User: The target is an XRE family transcriptional regulator from Bacillota.

Target sequence: MIDDSSMKFCNLLAQMIKEAGLSNVKFYTALGIKKPYFYDILSGKVNPPPSERQFAMLRLLKPKPEQIELFFDLAAQERNEVPADIAQTLKNKDLCRELRNDIDYEKLLKNGEYKNE

Starting nanobody, numbered sequentially along its chain: QVKLQESGGGLVQPGGSLRLSCASSVPVSSIEYMGWYRQAPGKQRELVAGIDKDGDADYADSVKGRFTISRDDAKNTVFLQMNSLTTEDTAVYYCNALYFSDYKIRDYWGQGTQVTVSS

This is the structural model for those sequences.
Amino acid sequence: MIDDSSMKFCNLLAQMIKEAGLSNVKFYTALGIKKPYFYDILSGKVNPPPSERQFAMLRLLKPKPEQIELFFDLAAQERNEVPADIAQTLKNKDLCRELRNDIDYEKLLKNGEYKNE
Amino acid sequence: QVKLQESGGGLVQPGGSLRLSCASSVPVSSIEYMGWYRQAPGKQRELVAGIDKDGDADYADSVKGRFTISRDDAKNTVFLQMNSLTTEDTAVYYCNALYFSDYKIRDYWGQGTQVTVSS
Repeated sequence: MIDDSSMKFCNLLAQMIKEAGLSNVKFYTALGIKKPYFYDILSGKVNPPPSERQFAMLRLLKPKPEQIELFFDLAAQERNEVPADIAQTLKNKDLCRELRNDIDYEKLLKNGEYKNE
Repeated sequence: QVKLQESGGGLVQPGGSLRLSCASSVPVSSIEYMGWYRQAPGKQRELVAGIDKDGDADYADSVKGRFTISRDDAKNTVFLQMNSLTTEDTAVYYCNALYFSDYKIRDYWGQGTQVTVSS
């Protein structure tokens, strides 16, 4: 059974801004983005922002640790990307090499054909 | 470096009005955001109102319709007009500014001004 009441990035963002004691005006001003774009994000009209801005948002919001994981997961889910915190962590060459040891490239490339459509 | 100085606080009866002023050491027209926060004894500092460079303003729900933030570039000052005051508005009020300098946004605070609402 799929629960369609799941949290959206824009709803979490609005909650986090309020919990940080920031007005919307103060938040988008401190973030350095324009008002129309901020409200497009906050209304869900556009995707969550790219990774650099996600980190900038979290530096301003200073949320509880449990909200940090959810923030990155929701942004990644809605952008159809790897979570930005995971992507940043995997720039470590040793971790990347360890993960590659378990990749079946024959299977991966076959599945990629289906997803390119 | 931005220095902020609040004024206009004082003692007022319930239902009364006060106007707070925040003078800035740099032109207000060059400041990206100015706002007012307040802190009552034993409570956390809370947002009251804020205004950006374009004049877009936000207000806390508790003050909407009673308080108005405005800016006067000629006087180099941001104002908070407070009407219909109640004892719950008693607090130290702080001016706040976000200023871009050297490609960095910096957060500046005033020393605060006391507002006391009592009969």

Advisor: All structures and binding outcomes here are computed predictions, with no experiment behind them.

User: Which way do the nanobody mutations Tyr33→Ala and Ile105→Ala shift affinity?

Advisor: Downward; predicted affinity drops. Tyr33 in CDR1 lies against the target's Val25, Lys26 and Thr29, while Ile105 in CDR3 covers its Ala30, all on one helix. With both cut back to a methyl group, no reliable binding pose emerges, plausibly because too little of that helix is covered.

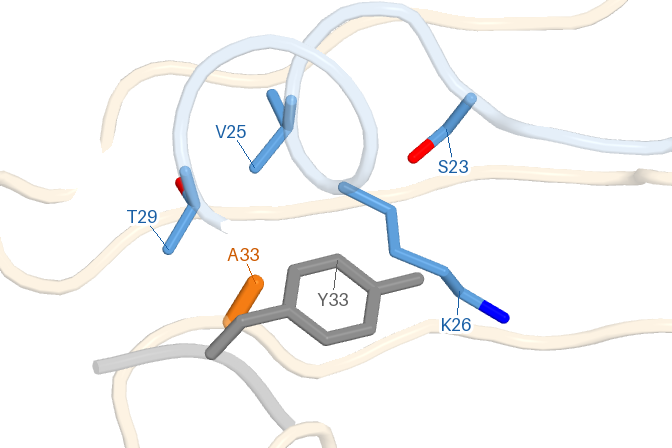
Tyr33→Ala beside target Val25, Lys26 and Thr29, with the old side chain gray, the new one orange and the target's residues blue. The close-ups each come from a single predicted structure, whose polar contacts are dashed; the text counts only contacts that most of the models share.

User: Would a variant with Glu32→Asp and Asp107→Val beat the starting design?

Advisor: Probably not; it is predicted to fall far short. Glu32 in CDR1 only grazes target Thr29, and Asp107 in CDR3 only grazes target Lys26, yet the variant has no dependable pose. Losing a negative charge near that lysine may matter, but such light contacts do not explain so large a drop.

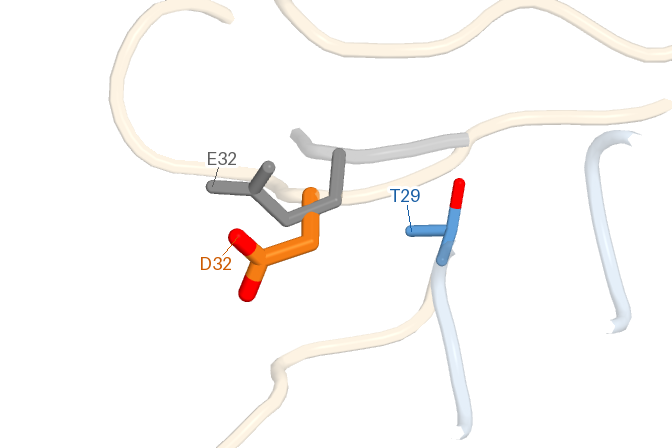
Glu32→Asp near target Thr29.

User: Do Asp52→Glu and Asp58→Leu reduce the binder's hold on the target?

Advisor: Yes, the modelled hold is reduced. Both are in CDR2. Asp52 rests on target Val25 and hydrogen-bonds to Tyr28, while Asp58 sits against target Ser23 and Val25 and bonds to the backbone of Asn24 and Val25. The variant cannot be placed with confidence. Leucine's side chain cannot form hydrogen bonds, and the longer glutamate may overshoot its partner.

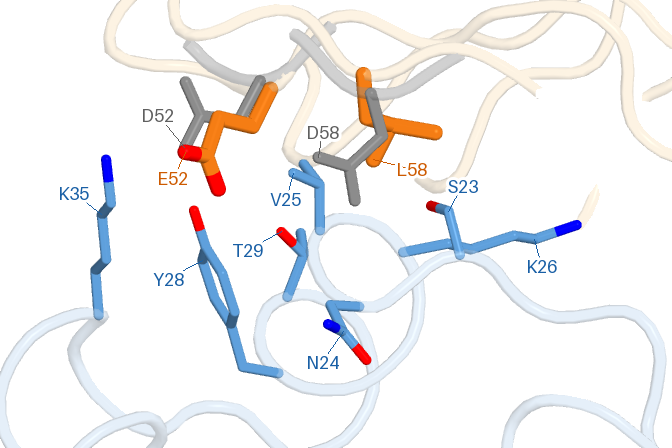
Asp52→Glu and Asp58→Leu with target Ser23, Asn24, Val25 and Tyr28.

User: Do Tyr33→Glu and Phe100→Lys disrupt association with the target?

Advisor: No, predicted association is promoted, and this becomes the best design so far. Glu33 gives up the ring's contacts with target Lys26 and Thr29, keeps Val25 and hydrogen-bonds to Ser23. In CDR3, Phe100 has no steady partner, and Lys100 just brushes target Thr29.

The binder's Asp52 and Asp54 gain salt bridges to target Lys35, and Asp58 gains a hydrogen bond to Asn24. These may outweigh the losses: Asp52 leaves target Val25 and Tyr28, and framework Tyr37 loses its bond to the target's Gly21 backbone. Neither mutation can be credited alone.

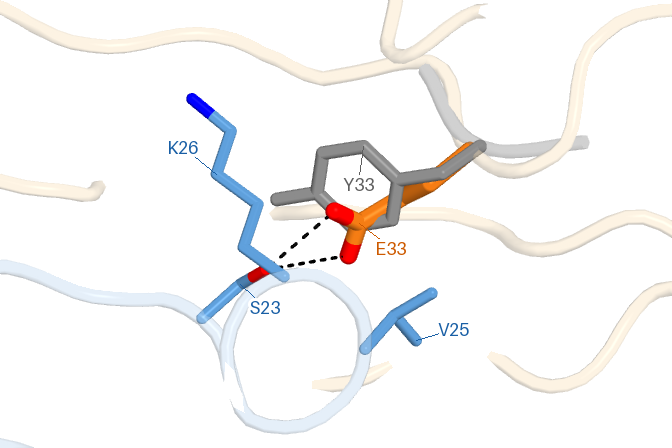
Tyr33→Glu with target Ser23, Val25 and Lys26.

User: Would you expect Glu33→Arg and Leu98→Phe to destabilise the complex?

Advisor: Yes, it is likely much less stable than with the best design so far. Glu33 bonds to target Ser23, and Leu98 in CDR3 fits against target Val25, Lys26 and Thr29; after the change, no convincing pose remains. Arginine brings positive charge toward a lysine-rich surface, and phenylalanine may be too bulky for leucine's place.

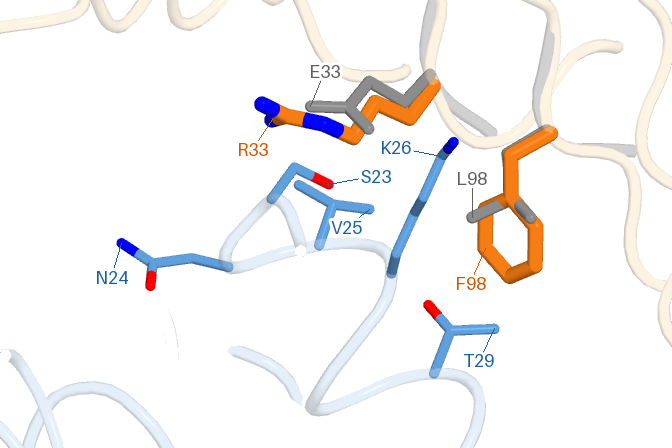
Glu33→Arg and Leu98→Phe with target Ser23, Val25, Lys26 and Thr29.

User: Do Glu33→Trp and Asp107→Glu weaken the interaction?

Advisor: No, the computed interaction tightens, making this the best design so far, with Lys100 carried along. Trp33 trades the bond to target Ser23 for packing across Val25, Lys26 and Thr29, a surface whose methyl groups and lysine carbon chain suit a broad ring. Glu107 keeps the salt bridge to target Lys26 that Asp107 makes in the preceding best design.

In the framework, Tyr37 regains the target's Gly21 backbone and Leu47 reaches its Leu22, while Asp52 returns to target Val25. The added packing seems to outweigh losing the Asp52 and Asp54 bridges to target Lys35 and one Asp58 bond to Asn24.

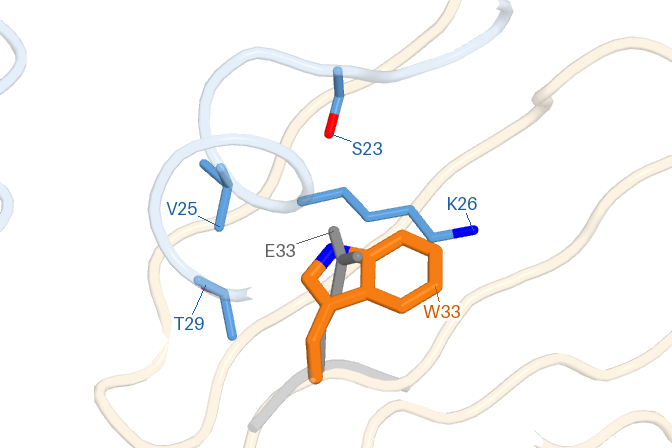
Glu33→Trp with target Ser23, Val25, Lys26 and Thr29.

User: In which direction do Trp33→Asn and Glu107→Asp move affinity?

Advisor: Downward; affinity likely drops sharply. Trp33's cover over the target helix and Glu107's bridge to target Lys26 give way to an uncertain pose. This variant differs from the earlier Glu33 design, which docks well with Asp107, only at position 33. That points to asparagine, which offers neither the ring's surface nor glutamate's charge and reach.

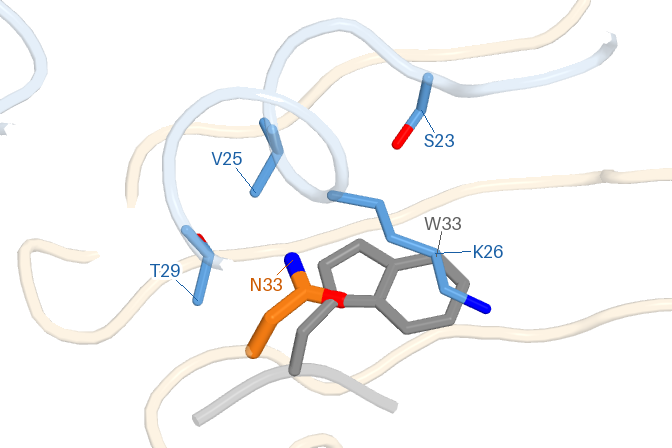
Trp33→Asn beside target Val25, Lys26 and Thr29.

User: If built, would a variant with Asp58→Leu and Ile105→Val outdo the best design so far?

Advisor: Probably not; it is expected to bind far less well. Asp58 here hydrogen-bonds to target Ser23 and the backbone of Asn24 and Val25, and Ile105 touches target Ala30. No trustworthy pose survives their replacement. A carboxylate suits the exposed backbone NH groups typical of a helix's start, which leucine cannot satisfy, and valine also shortens the reach toward Ala30.

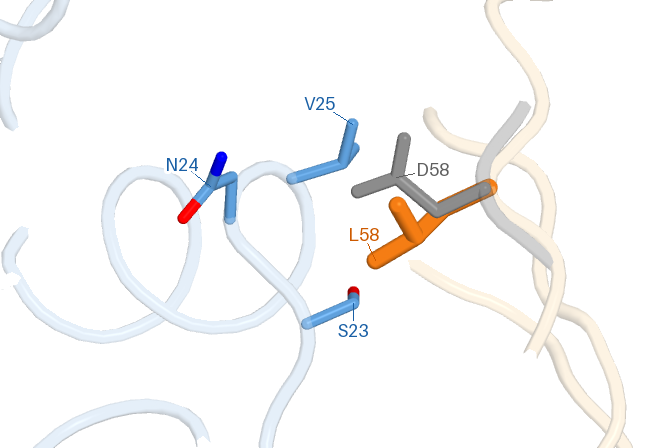
Asp58→Leu with target Ser23, Asn24 and Val25.

User: Do Glu32→Leu and Trp33→Ala loosen the binder's hold?

Advisor: Yes, the predicted hold is greatly reduced, and the variant finds no clear position on the target. Glu32 makes only glancing contact with target Thr29, whereas Trp33 spans Val25, Lys26 and Thr29. Removing the ring is the likelier cause, though the lost charge could contribute.

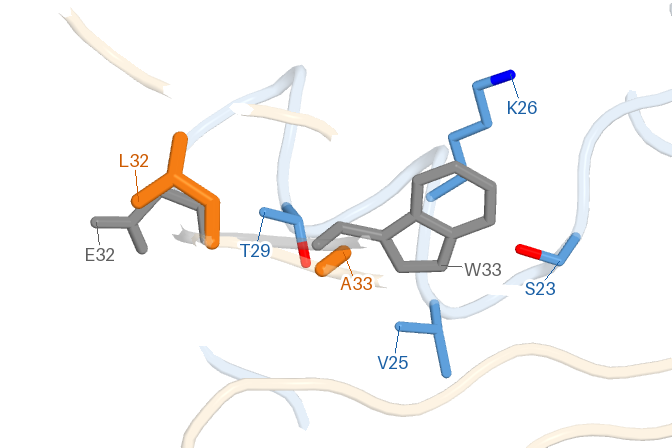
Glu32→Leu and Trp33→Ala with target Val25, Lys26 and Thr29.

User: Is association disrupted by Trp33→Tyr and Asn96→Val?

Advisor: Yes, predicted association is weaker, though the binder still docks. Tyr33 covers the same three target residues as tryptophan. In CDR3, however, Asn96 hydrogen-bonds to target Lys26, and Val96 hardly reaches it. Binder Leu47 also leaves target Leu22, while Tyr37 gains packing on target Lys26 and Asp52 a bond to Tyr28. Depriving the lysine of a polar partner is a plausible cost, but the smaller ring may share the blame.

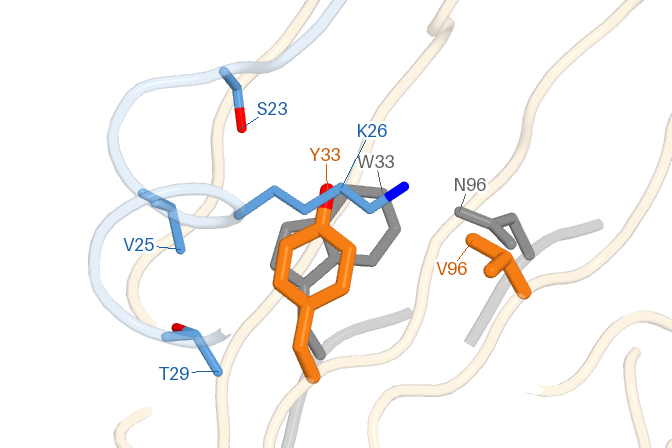
Trp33→Tyr and Asn96→Val with target Val25, Lys26 and Thr29.

User: Should Asp58→Gln and Ile105→Phe destabilise the complex?

Advisor: Yes, it is likely destabilised a great deal. Asp58's bonds around target Ser23 to Val25 and Ile105's contact with Ala30 give way to a poorly defined pose. Glutamine can hydrogen-bond, but it is longer and uncharged, so it may fit the helix's start badly. Phenylalanine could also crowd target Ala30.

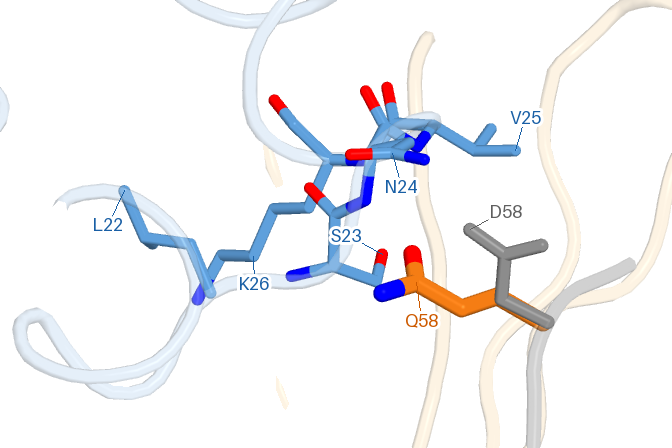
Asp58→Gln with target Ser23, Asn24 and Val25.

User: Is the interaction weakened by Glu32→Gln and Asp58→His?

Advisor: Yes, the modelled interaction weakens greatly, with no settled pose. Glu32 merely skims target Thr29, so suspicion falls on position 58, where a histidine ring is unlikely to reproduce aspartate's bonds to target Ser23 and the neighbouring backbone. The pair also removes two negative charges from a binder facing several lysines.

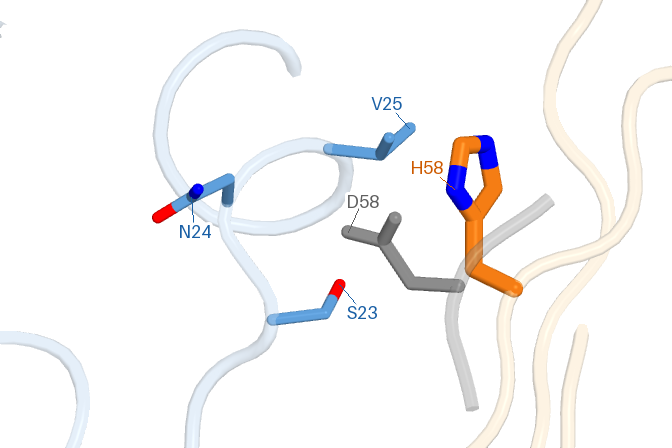
Asp58→His with target Ser23, Asn24 and Val25.

User: What do Asn96→Met and Ile105→Val do to affinity?

Advisor: It likely falls steeply. Asn96 bonds to target Lys26 and Ile105 lies on target Ala30, but the variant yields no credible pose. Methionine, like valine at position 96, is a poor partner for the lysine's amino group. Val105 also appears in an earlier weak variant, so either mutation could be responsible.

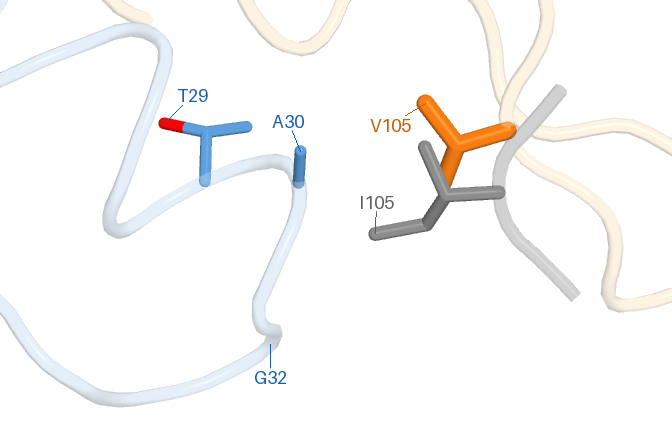
Ile105→Val near target Thr29 and Ala30.

User: Would Trp33→Met with Ile105→Asn bind better than the best design so far?

Advisor: Probably not; the prediction puts it far behind, without a reliable docking position. Flexible methionine offers less surface than tryptophan to target Val25, Lys26 and Thr29, and polar asparagine is a poor match for the methyl group of target Ala30. Both packing sites probably suffer.

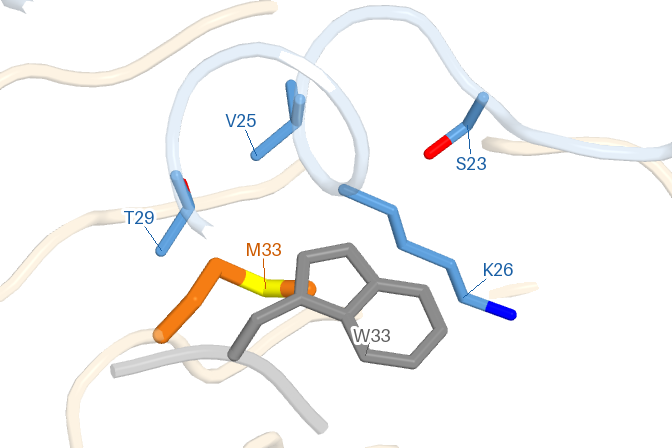
Trp33→Met beside target Val25, Lys26 and Thr29.

User: Do Trp33→Ala and Ile105→Ala lessen the hold on the target?

Advisor: Yes, the computed hold is much reduced, and the pose is again undetermined. As in the starting design, these alanines remove the side chains covering target Val25, Lys26, Thr29 and Ala30. The Lys100 and Glu107 acquired since then do not appear to compensate.

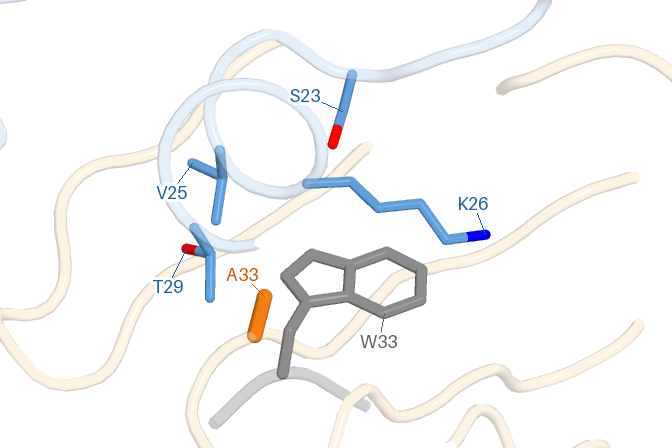
Trp33→Ala beside target Val25, Lys26 and Thr29.

User: Do Asp52→Asn and Ile105→Met disrupt association?

Advisor: No, association is predicted to improve, giving a new best design so far. Asp52 contacts only target Val25; Asn52 keeps that and adds packing and a hydrogen bond to Thr29, perhaps because its amide can donate as well as accept. Met105 preserves the nonpolar contact with target Ala30.

Nearby, binder Asp54 forms a salt bridge with target Lys34, and Asp56 exchanges its bridge to target Lys35 for contact with Val25 and a bond to Tyr28. Binder Leu98 loses target Thr29. The new contacts cluster in CDR2, but the two mutations' effects cannot be separated.

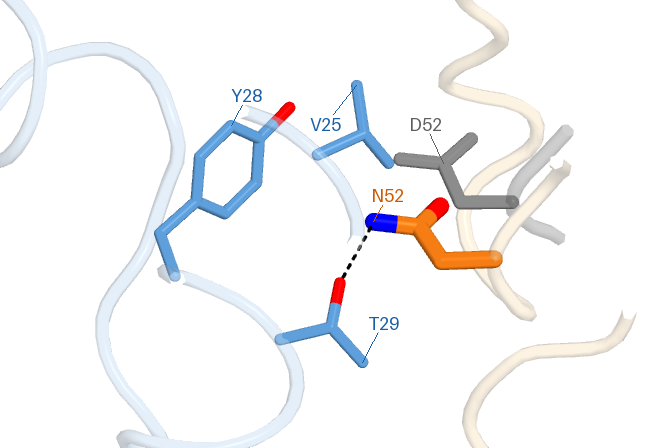
Asp52→Asn with target Val25, Tyr28 and Thr29.

User: Would you expect Asn52→Tyr and Asp58→Asn to make the complex less stable?

Advisor: Yes, likely far less stable, with no well-defined pose. Tyrosine may be too large for Asn52's place against target Val25 and Thr29. Asn58 keeps aspartate's size but swaps an oxygen for an NH2 group and loses the charge, which could spoil the bonds to target Ser23 and the Asn24 and Val25 backbone.

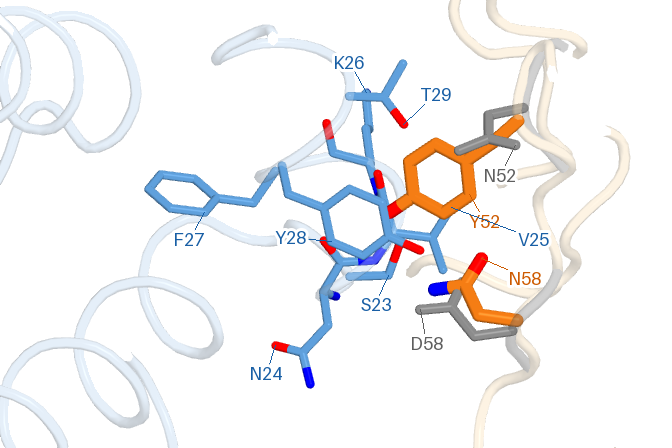
Asn52→Tyr and Asp58→Asn with target Ser23, Asn24, Val25 and Thr29.

User: Which design comes out best overall?

Advisor: The one carrying Tyr33→Trp, Asp52→Asn, Phe100→Lys, Ile105→Met and Asp107→Glu. It is predicted to bind far better than the start, with a confidently modelled interface.

Its sequence: QVKLQESGGGLVQPGGSLRLSCASSVPVSSIEWMGWYRQAPGKQRELVAGINKDGDADYADSVKGRFTISRDDAKNTVFLQMNSLTTEDTAVYYCNALYKSDYKMREYWGQGTQVTVSS

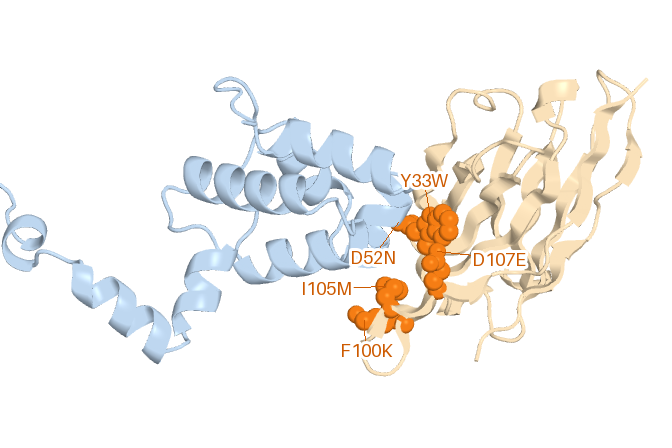
The final complex, with the target pale blue, the binder pale orange and the side chains that differ from the start as orange spheres.

User: What does this target want from a binder?

Advisor: The predictions favor covering the target helix from Val25 to Ala30 with a broad ring at binder position 33, tryptophan in the best design, alongside nonpolar Leu98 and Met105. Glu33 also works, through different contacts. Framework Tyr37 and Leu47 extend the interface over the target's Gly21 to Ser23 loop.

Around that packing, they favor well-placed polar groups: Asp58 at the start of the target helix, Asn96 and Glu107 joining Tyr37 at target Lys26, Asn52 at target Thr29, Asp56 at target Tyr28 and Asp54 at target Lys34.

They disfavor replacing Asp58, since variants with leucine, glutamine, histidine or asparagine there all lose their pose. Also best avoided are alanine, asparagine, methionine or arginine at 33, nonpolar residues at 96, and smaller side chains at 105. Because every variant changes two residues, these preferences for individual positions remain inferences.